A nanobody against a gammaproteobacterial cupin protein

The starting design was a 118-residue nanobody (VHH), modelled against a mostly loop-built surface of an (S)-ureidoglycine aminohydrolase cupin domain-containing protein from Gammaproteobacteria.

Target sequence: MEYIELLSVDGVSTFKKQKIASKIHEPLGDYSEPFQVRQLFFREFDEHRVFDWHCAPRAQFIFYLAGEVKITTSSGEQHTFRAGDILLAKDLCGKGHVSETLTPGRAVIAVLDHNPADGRQ

Starting design: QVQLQESGGGLVQPGGSLRLSCAASGSTSSITQMGWYRQVPGKERELVATINNEGETYFADSARGRFTISRGNAKNTVYLQMNNLKPEDTAVYYCWSLTYLYYPTKTWGQGTQVTVSS

In silico complex, binder last:
Amino acid sequence: MEYIELLSVDGVSTFKKQKIASKIHEPLGDYSEPFQVRQLFFREFDEHRVFDWHCAPRAQFIFYLAGEVKITTSSGEQHTFRAGDILLAKDLCGKGHVSETLTPGRAVIAVLDHNPADGRQ
Amino acid sequence: QVQLQESGGGLVQPGGSLRLSCAASGSTSSITQMGWYRQVPGKERELVATINNEGETYFADSARGRFTISRGNAKNTVYLQMNNLKPEDTAVYYCWSLTYLYYPTKTWGQGTQVTVSS
């Protein structure tokens, strides 16, 4: 399962293509290892909203269910997220990004536990 | 609501130092990032430095190596230590904070003038 990672590299928000590894193989399908989620939000958004330069508040998955959202970084990179797209927002420091809703839509936001994925204390 | 109060600006000679302070009050528990922008008349505001709740910092190229950013003991205050100041550092410096409960909201301070001239 592919997703886009948005992370800070030397203070610049950067997109990277990523893949969730399948670790658990069962009759119903192939599963990743579980992720620890602190909060889950269901978001419905209106068209043509612009959220000026900001960082992600925490490491969070955003699962786009409907609509189109364009994210622009300070380097000028852009990515438009649509139904079925997955974003991992991890740009926690720096100038961040601009988010623009191009259409109405829906997304699910899973806020990760900010420590376990790093392997540190 | 978050309110920001800046201090520490002034006139300084080239090569000198200044320390800017920004005190946050009100609903500060939802602040995820704080920092400094500056604006020269006739130009857009530019990011100078940021610090997040984990203490990670970022500096614009013009500031890297000369400026440092830190939090006070209570984490309600952010400091910008500016060393080896140059005439091109002359600007109005704005403290800002990012509050992000459901969506990002920026709060700006009133600005403090920094003037670097002989």

Numbering is sequential along each chain, with no antibody scheme. All structures and outcomes here were computed, and none was confirmed by experiment.

The binder's CDR3 lay along target residues Phe51 to Pro57. Its Tyr103 and Pro104 rested on Phe51, while Leu98, Tyr100 and Pro104 surrounded His54, and Lys106 paired with Asp52 and hydrogen-bonded to the Trp53 backbone. Binder Thr32 and Tyr100 met Pro57. A second patch centred on the target loop from Leu92 to Lys95, whose backbone formed hydrogen bonds with binder Gln33, Thr50 and Asn52. There binder Glu56 lay against Cys93 and Leu47 against Lys95, and Tyr58 reached from Gly94 to Asp10 and Gly11. Every change below was made in the binder, on the best design so far, called the incumbent.

The p.Thr32Leu/p.Asn52Gln/p.Tyr103Asp design, set against the incumbent, was predicted to be a weaker binder. It had no reliable placement on the target. Replacing Tyr103 put a charge where a ring had covered target Phe51, and the longer side chains at 32 and 52 may have disturbed the contacts with Pro57 and the Leu92 backbone. The three effects could not be separated.

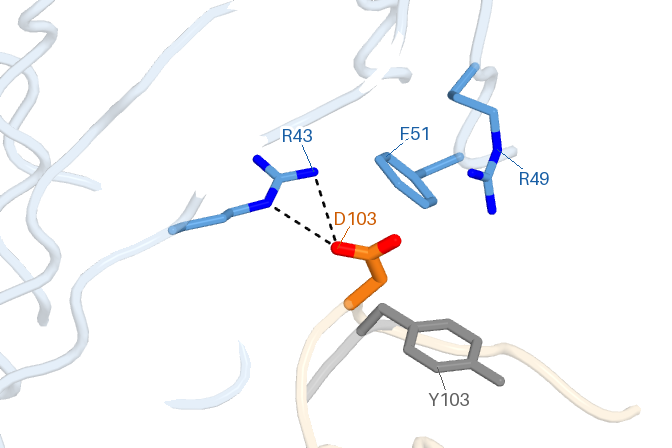
The p.Tyr103Asp change near target Arg43, Arg49 and Phe51, with the old side chain gray, the new one orange and target residues blue. These views use one predicted model apiece and draw its polar contacts as dashes; the text counts only contacts that most of the models share.

The p.Ser29Phe/p.Asn53Ser design was classified as neutral for predicted affinity. Neither position, in CDR1 and CDR2 respectively, touched the target consistently before or after. Binder Gln33 lost its contact with Cys55 and Tyr58 its contact with Asp10, at no evident cost. The incumbent stayed.

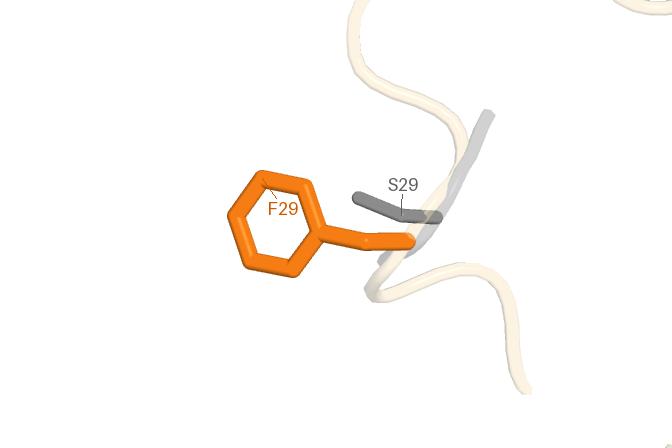
The p.Ser29Phe change, with no target residue close enough to be drawn.

With p.Thr50Ser, predicted binding went up. This CDR2 threonine had hydrogen-bonded to the target's Gly94 backbone, whereas serine only grazed Cys93 and Gly94, and binder Gln33 also left Cys55. The contacts did not explain the gain, though removing a methyl group may have eased the fit against the loop. This design became the incumbent.

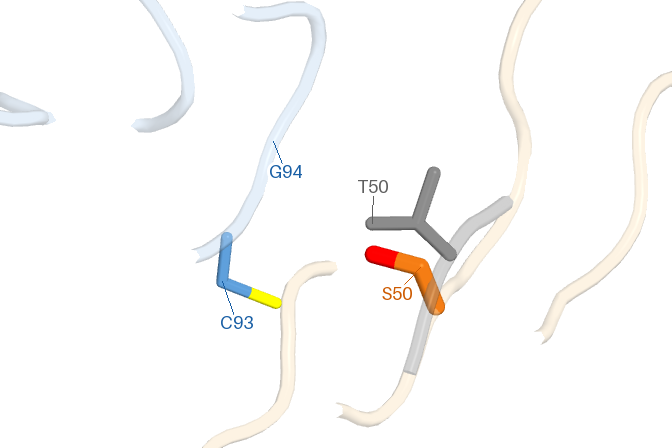
The p.Thr50Ser change beside target Cys93 and Gly94.

The p.Gln33Ser/p.Ser50Thr/p.Leu101Thr design came out as a weaker predicted binder than the incumbent. Its position on the target was uncertain. Gln33 had lain against target Cys93 and bonded to the Gly94 backbone, which serine was probably too short to reach. The design also undid the favorable change at 50 and replaced a CDR3 leucine that brushed target Arg58.

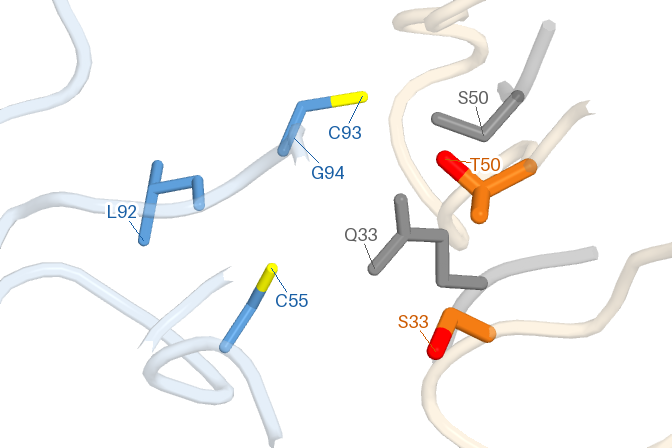
The p.Gln33Ser/p.Ser50Thr changes with target Cys55, Leu92, Cys93 and Gly94.

For p.Asn52Thr/p.Glu56Lys/p.Tyr58Thr, the predicted classification was strongly affinity-reducing. No dependable pose emerged. All three CDR2 residues had faced the same target loop: Asn52 bonded to the Leu92 backbone, Glu56 skimmed Leu92 and Cys93, and Tyr58 covered Gly94 and nearby Gly11. Losing an amide and a ring while reversing a charge plausibly undermined the whole patch.

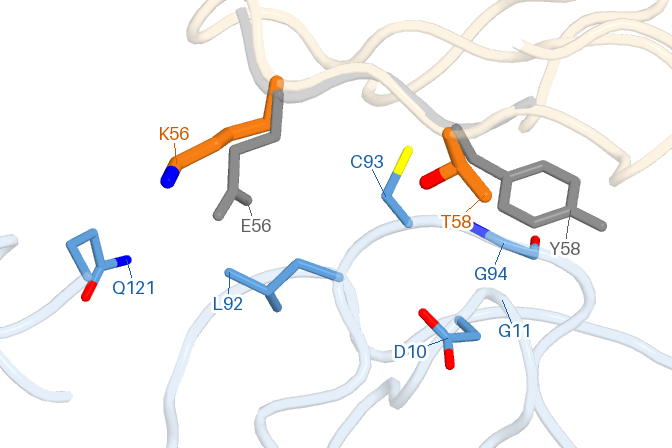
The p.Tyr58Thr/p.Glu56Lys changes, laid onto the earlier design's pose, with target Asp10, Gly11, Leu92, Cys93, Gly94 and Gln121.

With p.Tyr58Phe/p.Tyr103His, modelled binding stayed about the same. Phe58 covered target Gly11 and Gly94 as tyrosine had, and His103 still rested on Phe51. Glycines leave the backbone exposed for a flat ring to lie on, and both positions appeared to manage without the tyrosine hydroxyl when a ring remained. The changes were not kept.

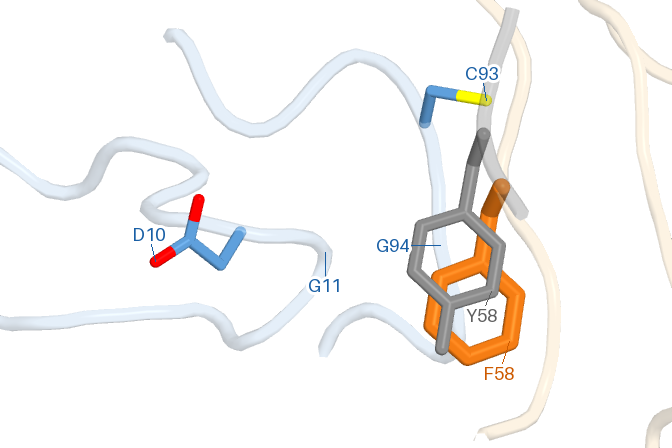
The p.Tyr58Phe change with target Asp10, Gly11, Cys93 and Gly94.

Compared with the incumbent, the p.Pro104Ala design was predicted to be a much weaker binder. Pro104 had nestled against target Phe51 and His54, and with alanine the binder could no longer be placed with confidence. Proline both packs well on aromatic rings and restricts the backbone, so this single change probably cost CDR3 both contact surface and shape.

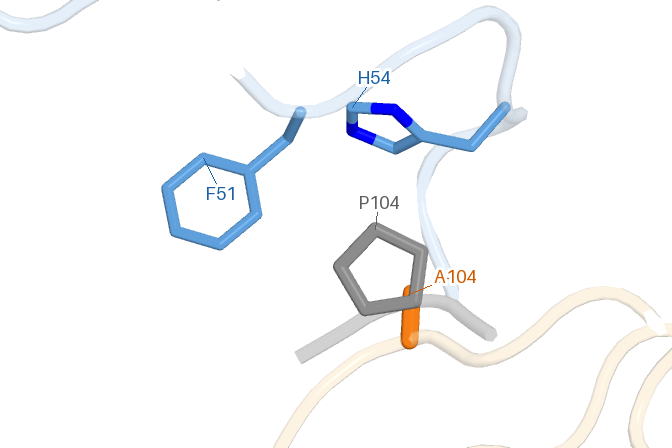
The p.Pro104Ala change, laid onto the earlier design's pose, with target Phe51 and His54.

The p.Thr57Ser/p.Tyr58Met/p.Tyr103Gly design was classed as sharply reducing predicted affinity. Its pose was unreliable. Thr57 had only brushed target Cys93, so the likelier causes were the two lost rings: flexible methionine replaced the one over Gly11 and Gly94, and glycine left no side chain to meet Phe51.

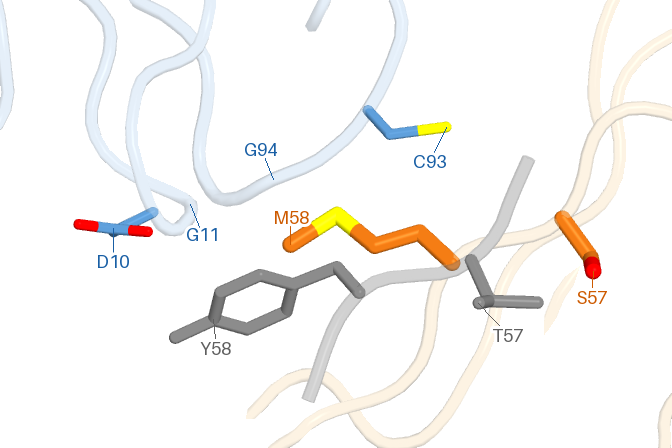
The p.Tyr58Met/p.Thr57Ser changes with target Asp10, Gly11, Cys93 and Gly94.

With p.Tyr100Gln/p.Pro104Leu/p.Lys106Val, predicted binding went down. No trustworthy arrangement was found. These CDR3 changes removed the ring on target His54 and Pro57, the proline on Phe51 and His54, and the lysine that had bonded to the Trp53 backbone. The result fitted a need for proline at 104 without isolating it.

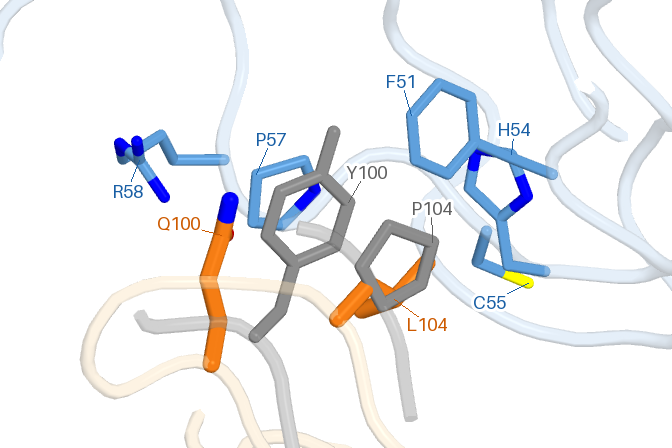
The p.Tyr100Gln/p.Pro104Leu changes, laid onto the earlier design's pose, with target Phe51, His54, Cys55, Pro57 and Arg58.

The p.Glu56Ala/p.Tyr100Met/p.Tyr103Leu design was modelled as a far weaker binder than the incumbent. It lacked a settled pose. Methionine and leucine kept CDR3 hydrophobic but offered no flat face to target His54, Pro57 or Phe51, suggesting that hydrophobicity alone was insufficient there. Alanine also shortened the side chain beside Leu92 and Cys93.

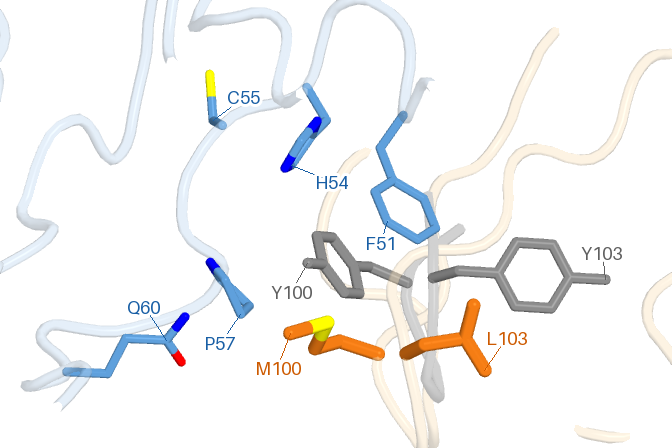
The p.Tyr100Met/p.Tyr103Leu changes with target Phe51, His54, Cys55, Pro57 and Gln60.

The p.Gln33Tyr/p.Thr57Tyr/p.Tyr103Val design was rated strongly affinity-reducing in the prediction. Its placement was doubtful. Two bulky rings arrived beside target Cys93, one displacing the glutamine that had bonded to Gly94, while valine replaced the ring on Phe51. Crowding at one patch and lost cover at the other were both possible causes.

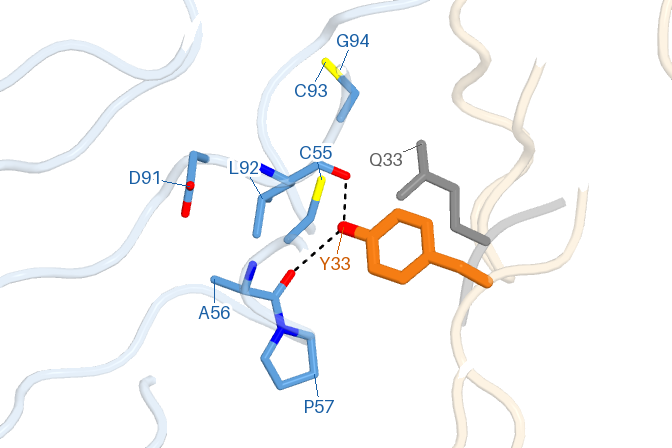
The p.Gln33Tyr change with target Cys55, Ala56, Pro57, Asp91, Leu92, Cys93 and Gly94.

With p.Ser50Thr/p.Glu56Tyr/p.Leu101Thr, computed binding fell. No convincing pose was obtained. Tyrosine may have been too large where Glu56 had skimmed target Leu92 and Cys93. However, the threonines at 50, beside Gly94, and at 101, near Arg58, had already appeared together in a weaker design, so the tyrosine could not be singled out.

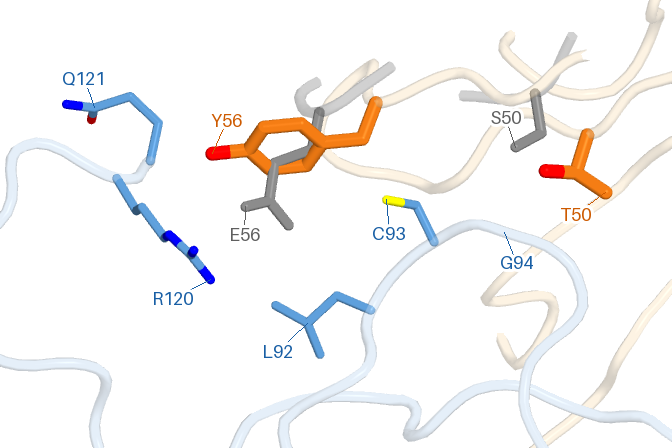
The p.Glu56Tyr/p.Ser50Thr changes with target Leu92, Cys93, Gly94, Arg120 and Gln121.

The p.Glu56Leu/p.Lys106Asn design, set against the incumbent, was predicted to be a much stronger binder. Leu56 packed against target Leu92 and Cys93, which glutamate had hardly reached, and a medium-sized hydrophobic side chain suits those nonpolar neighbours better than a carboxylate. Asn106 kept the hydrogen bond to the Trp53 backbone, and binder Leu98 gained contact with Cys55. The new packing offered a plausible explanation, although neither change was tested alone. Both were carried forward in the new incumbent.

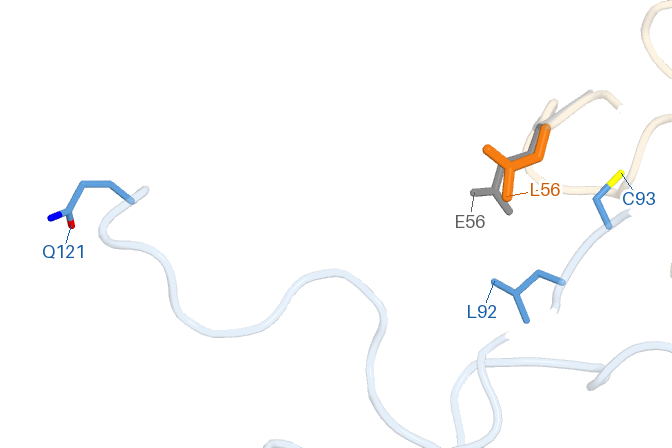
The p.Glu56Leu change with target Leu92, Cys93 and Gln121.

For p.Thr32Glu/p.Tyr58Lys/p.Tyr102Phe, the predicted classification was again strongly affinity-reducing. The binder had no well-defined position. Thr32 and Tyr102 had made only glancing contact with target Pro57 and Phe41, respectively. Exchanging the ring over Gly11 and Gly94 for a flexible, charged lysine seemed the larger disruption, though a charge next to Pro57 may have contributed.

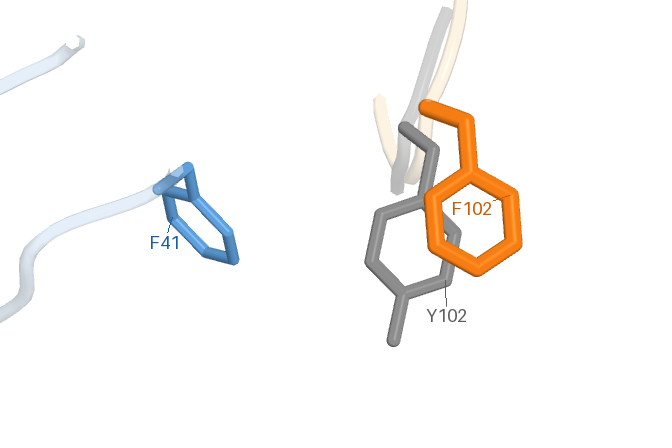
The p.Tyr102Phe change, laid onto the earlier design's pose, with target Phe41.

With p.Tyr58Glu/p.Trp96Leu, predicted binding dropped steeply. Glu58 nevertheless touched target Ser8, Gly11, Cys93 and Gly94 and hydrogen-bonded to the Gly11 backbone, while Leu96 lost the light contact tryptophan had made with Gly94. Binder Ser50 gained a bond to the Gly94 backbone, Leu47 shifted from Lys95 to Gly11, and Asp61 came close to the like-charged target Asp10. The added contacts apparently could not offset that repulsion and the loss of two aromatic side chains.

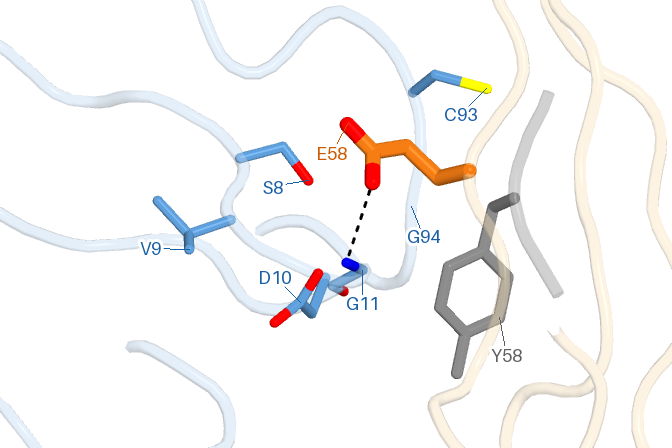
The p.Tyr58Glu change with target Ser8, Val9, Asp10, Gly11, Cys93 and Gly94.

The p.Ser30Asn/p.Asn53Asp/p.Tyr100Phe design was predicted to be roughly equivalent to the incumbent. Position 30 stayed clear of the target, and Phe100 retained the contacts with His54 and Pro57. Asp53 formed a new salt bridge with target Arg58 without a net benefit, perhaps because exposed charges are already well served by water. The incumbent was unchanged.

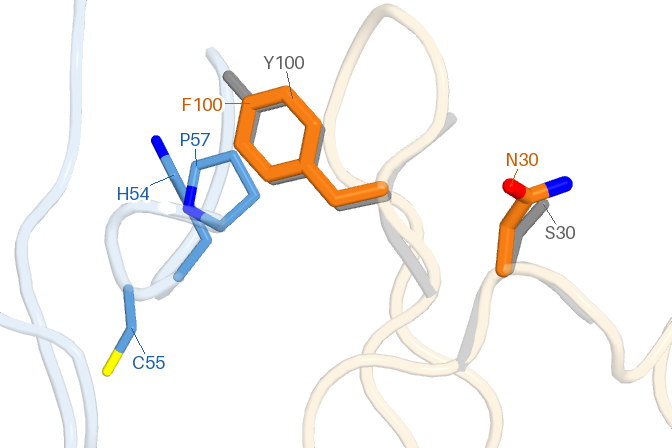
The p.Tyr100Phe/p.Ser30Asn changes with target His54, Cys55 and Pro57.

The p.Ser50Pro/p.Tyr100Phe/p.Thr105Ile design was classified as enhancing predicted affinity. Pro50 sat against target Cys93 and Gly94, which serine had only grazed, and binder Tyr58 moved off Gly94 onto Ser8, Asp10 and Cys93. Phe100 remained on His54 and Pro57, and position 105 had no consistent target contact before or after. Closer nonpolar packing around 50 was a reasonable but untested explanation. All three changes were kept.

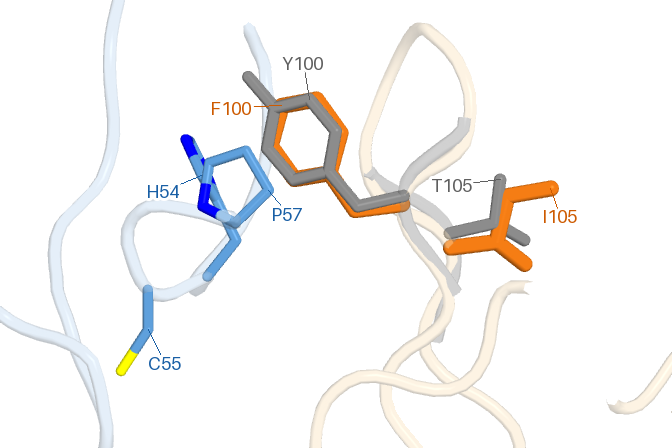
The p.Tyr100Phe/p.Thr105Ile changes with target His54, Cys55 and Pro57.

That design was the best overall. It carried p.Thr50Pro/p.Glu56Leu/p.Tyr100Phe/p.Thr105Ile/p.Lys106Asn relative to the start, had a confidently modelled interface, and was predicted to bind far more strongly.

Final design: QVQLQESGGGLVQPGGSLRLSCAASGSTSSITQMGWYRQVPGKERELVAPINNEGLTYFADSARGRFTISRGNAKNTVYLQMNNLKPEDTAVYYCWSLTFLYYPINTWGQGTQVTVSS

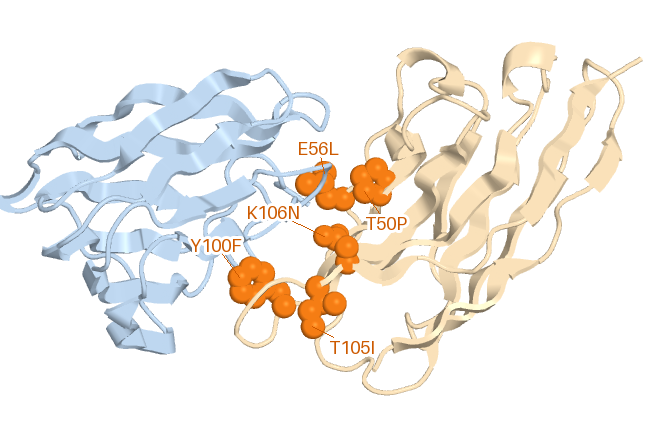
The final complex, with the target pale blue, the binder pale orange and the side chains that differ from the start as orange spheres.

The predictions favored a binder that held two patches of this target. Against target Phe51, His54 and Pro57, they favored proline at binder position 104, the clearest single requirement, flanked by aromatic rings: tyrosine or phenylalanine at 100, and tyrosine or histidine at 103. Leu98 added packing on His54 and Cys55, and Asn106 could bond to the Trp53 backbone without a charge.

Against the target's Leu92 to Lys95 loop, they favored a compact residue at binder position 50, serine or proline, along with leucine at 56 and an aromatic ring at 58 reaching toward Gly11. The best design also kept the backbone hydrogen bonds from binder Gln33 and Asn52. Most of these preferences were inferred from grouped changes.

The predictions argued against replacing Pro104, and every design with a non-aromatic residue at 58, 100 or 103 fared worse, as did those altering Gln33 or Asn52. Bringing binder acids near target Asp10 also looked unfavorable. An extra hydrogen bond or salt bridge did not by itself signal stronger predicted binding, and close, largely nonpolar fit appeared the better guide.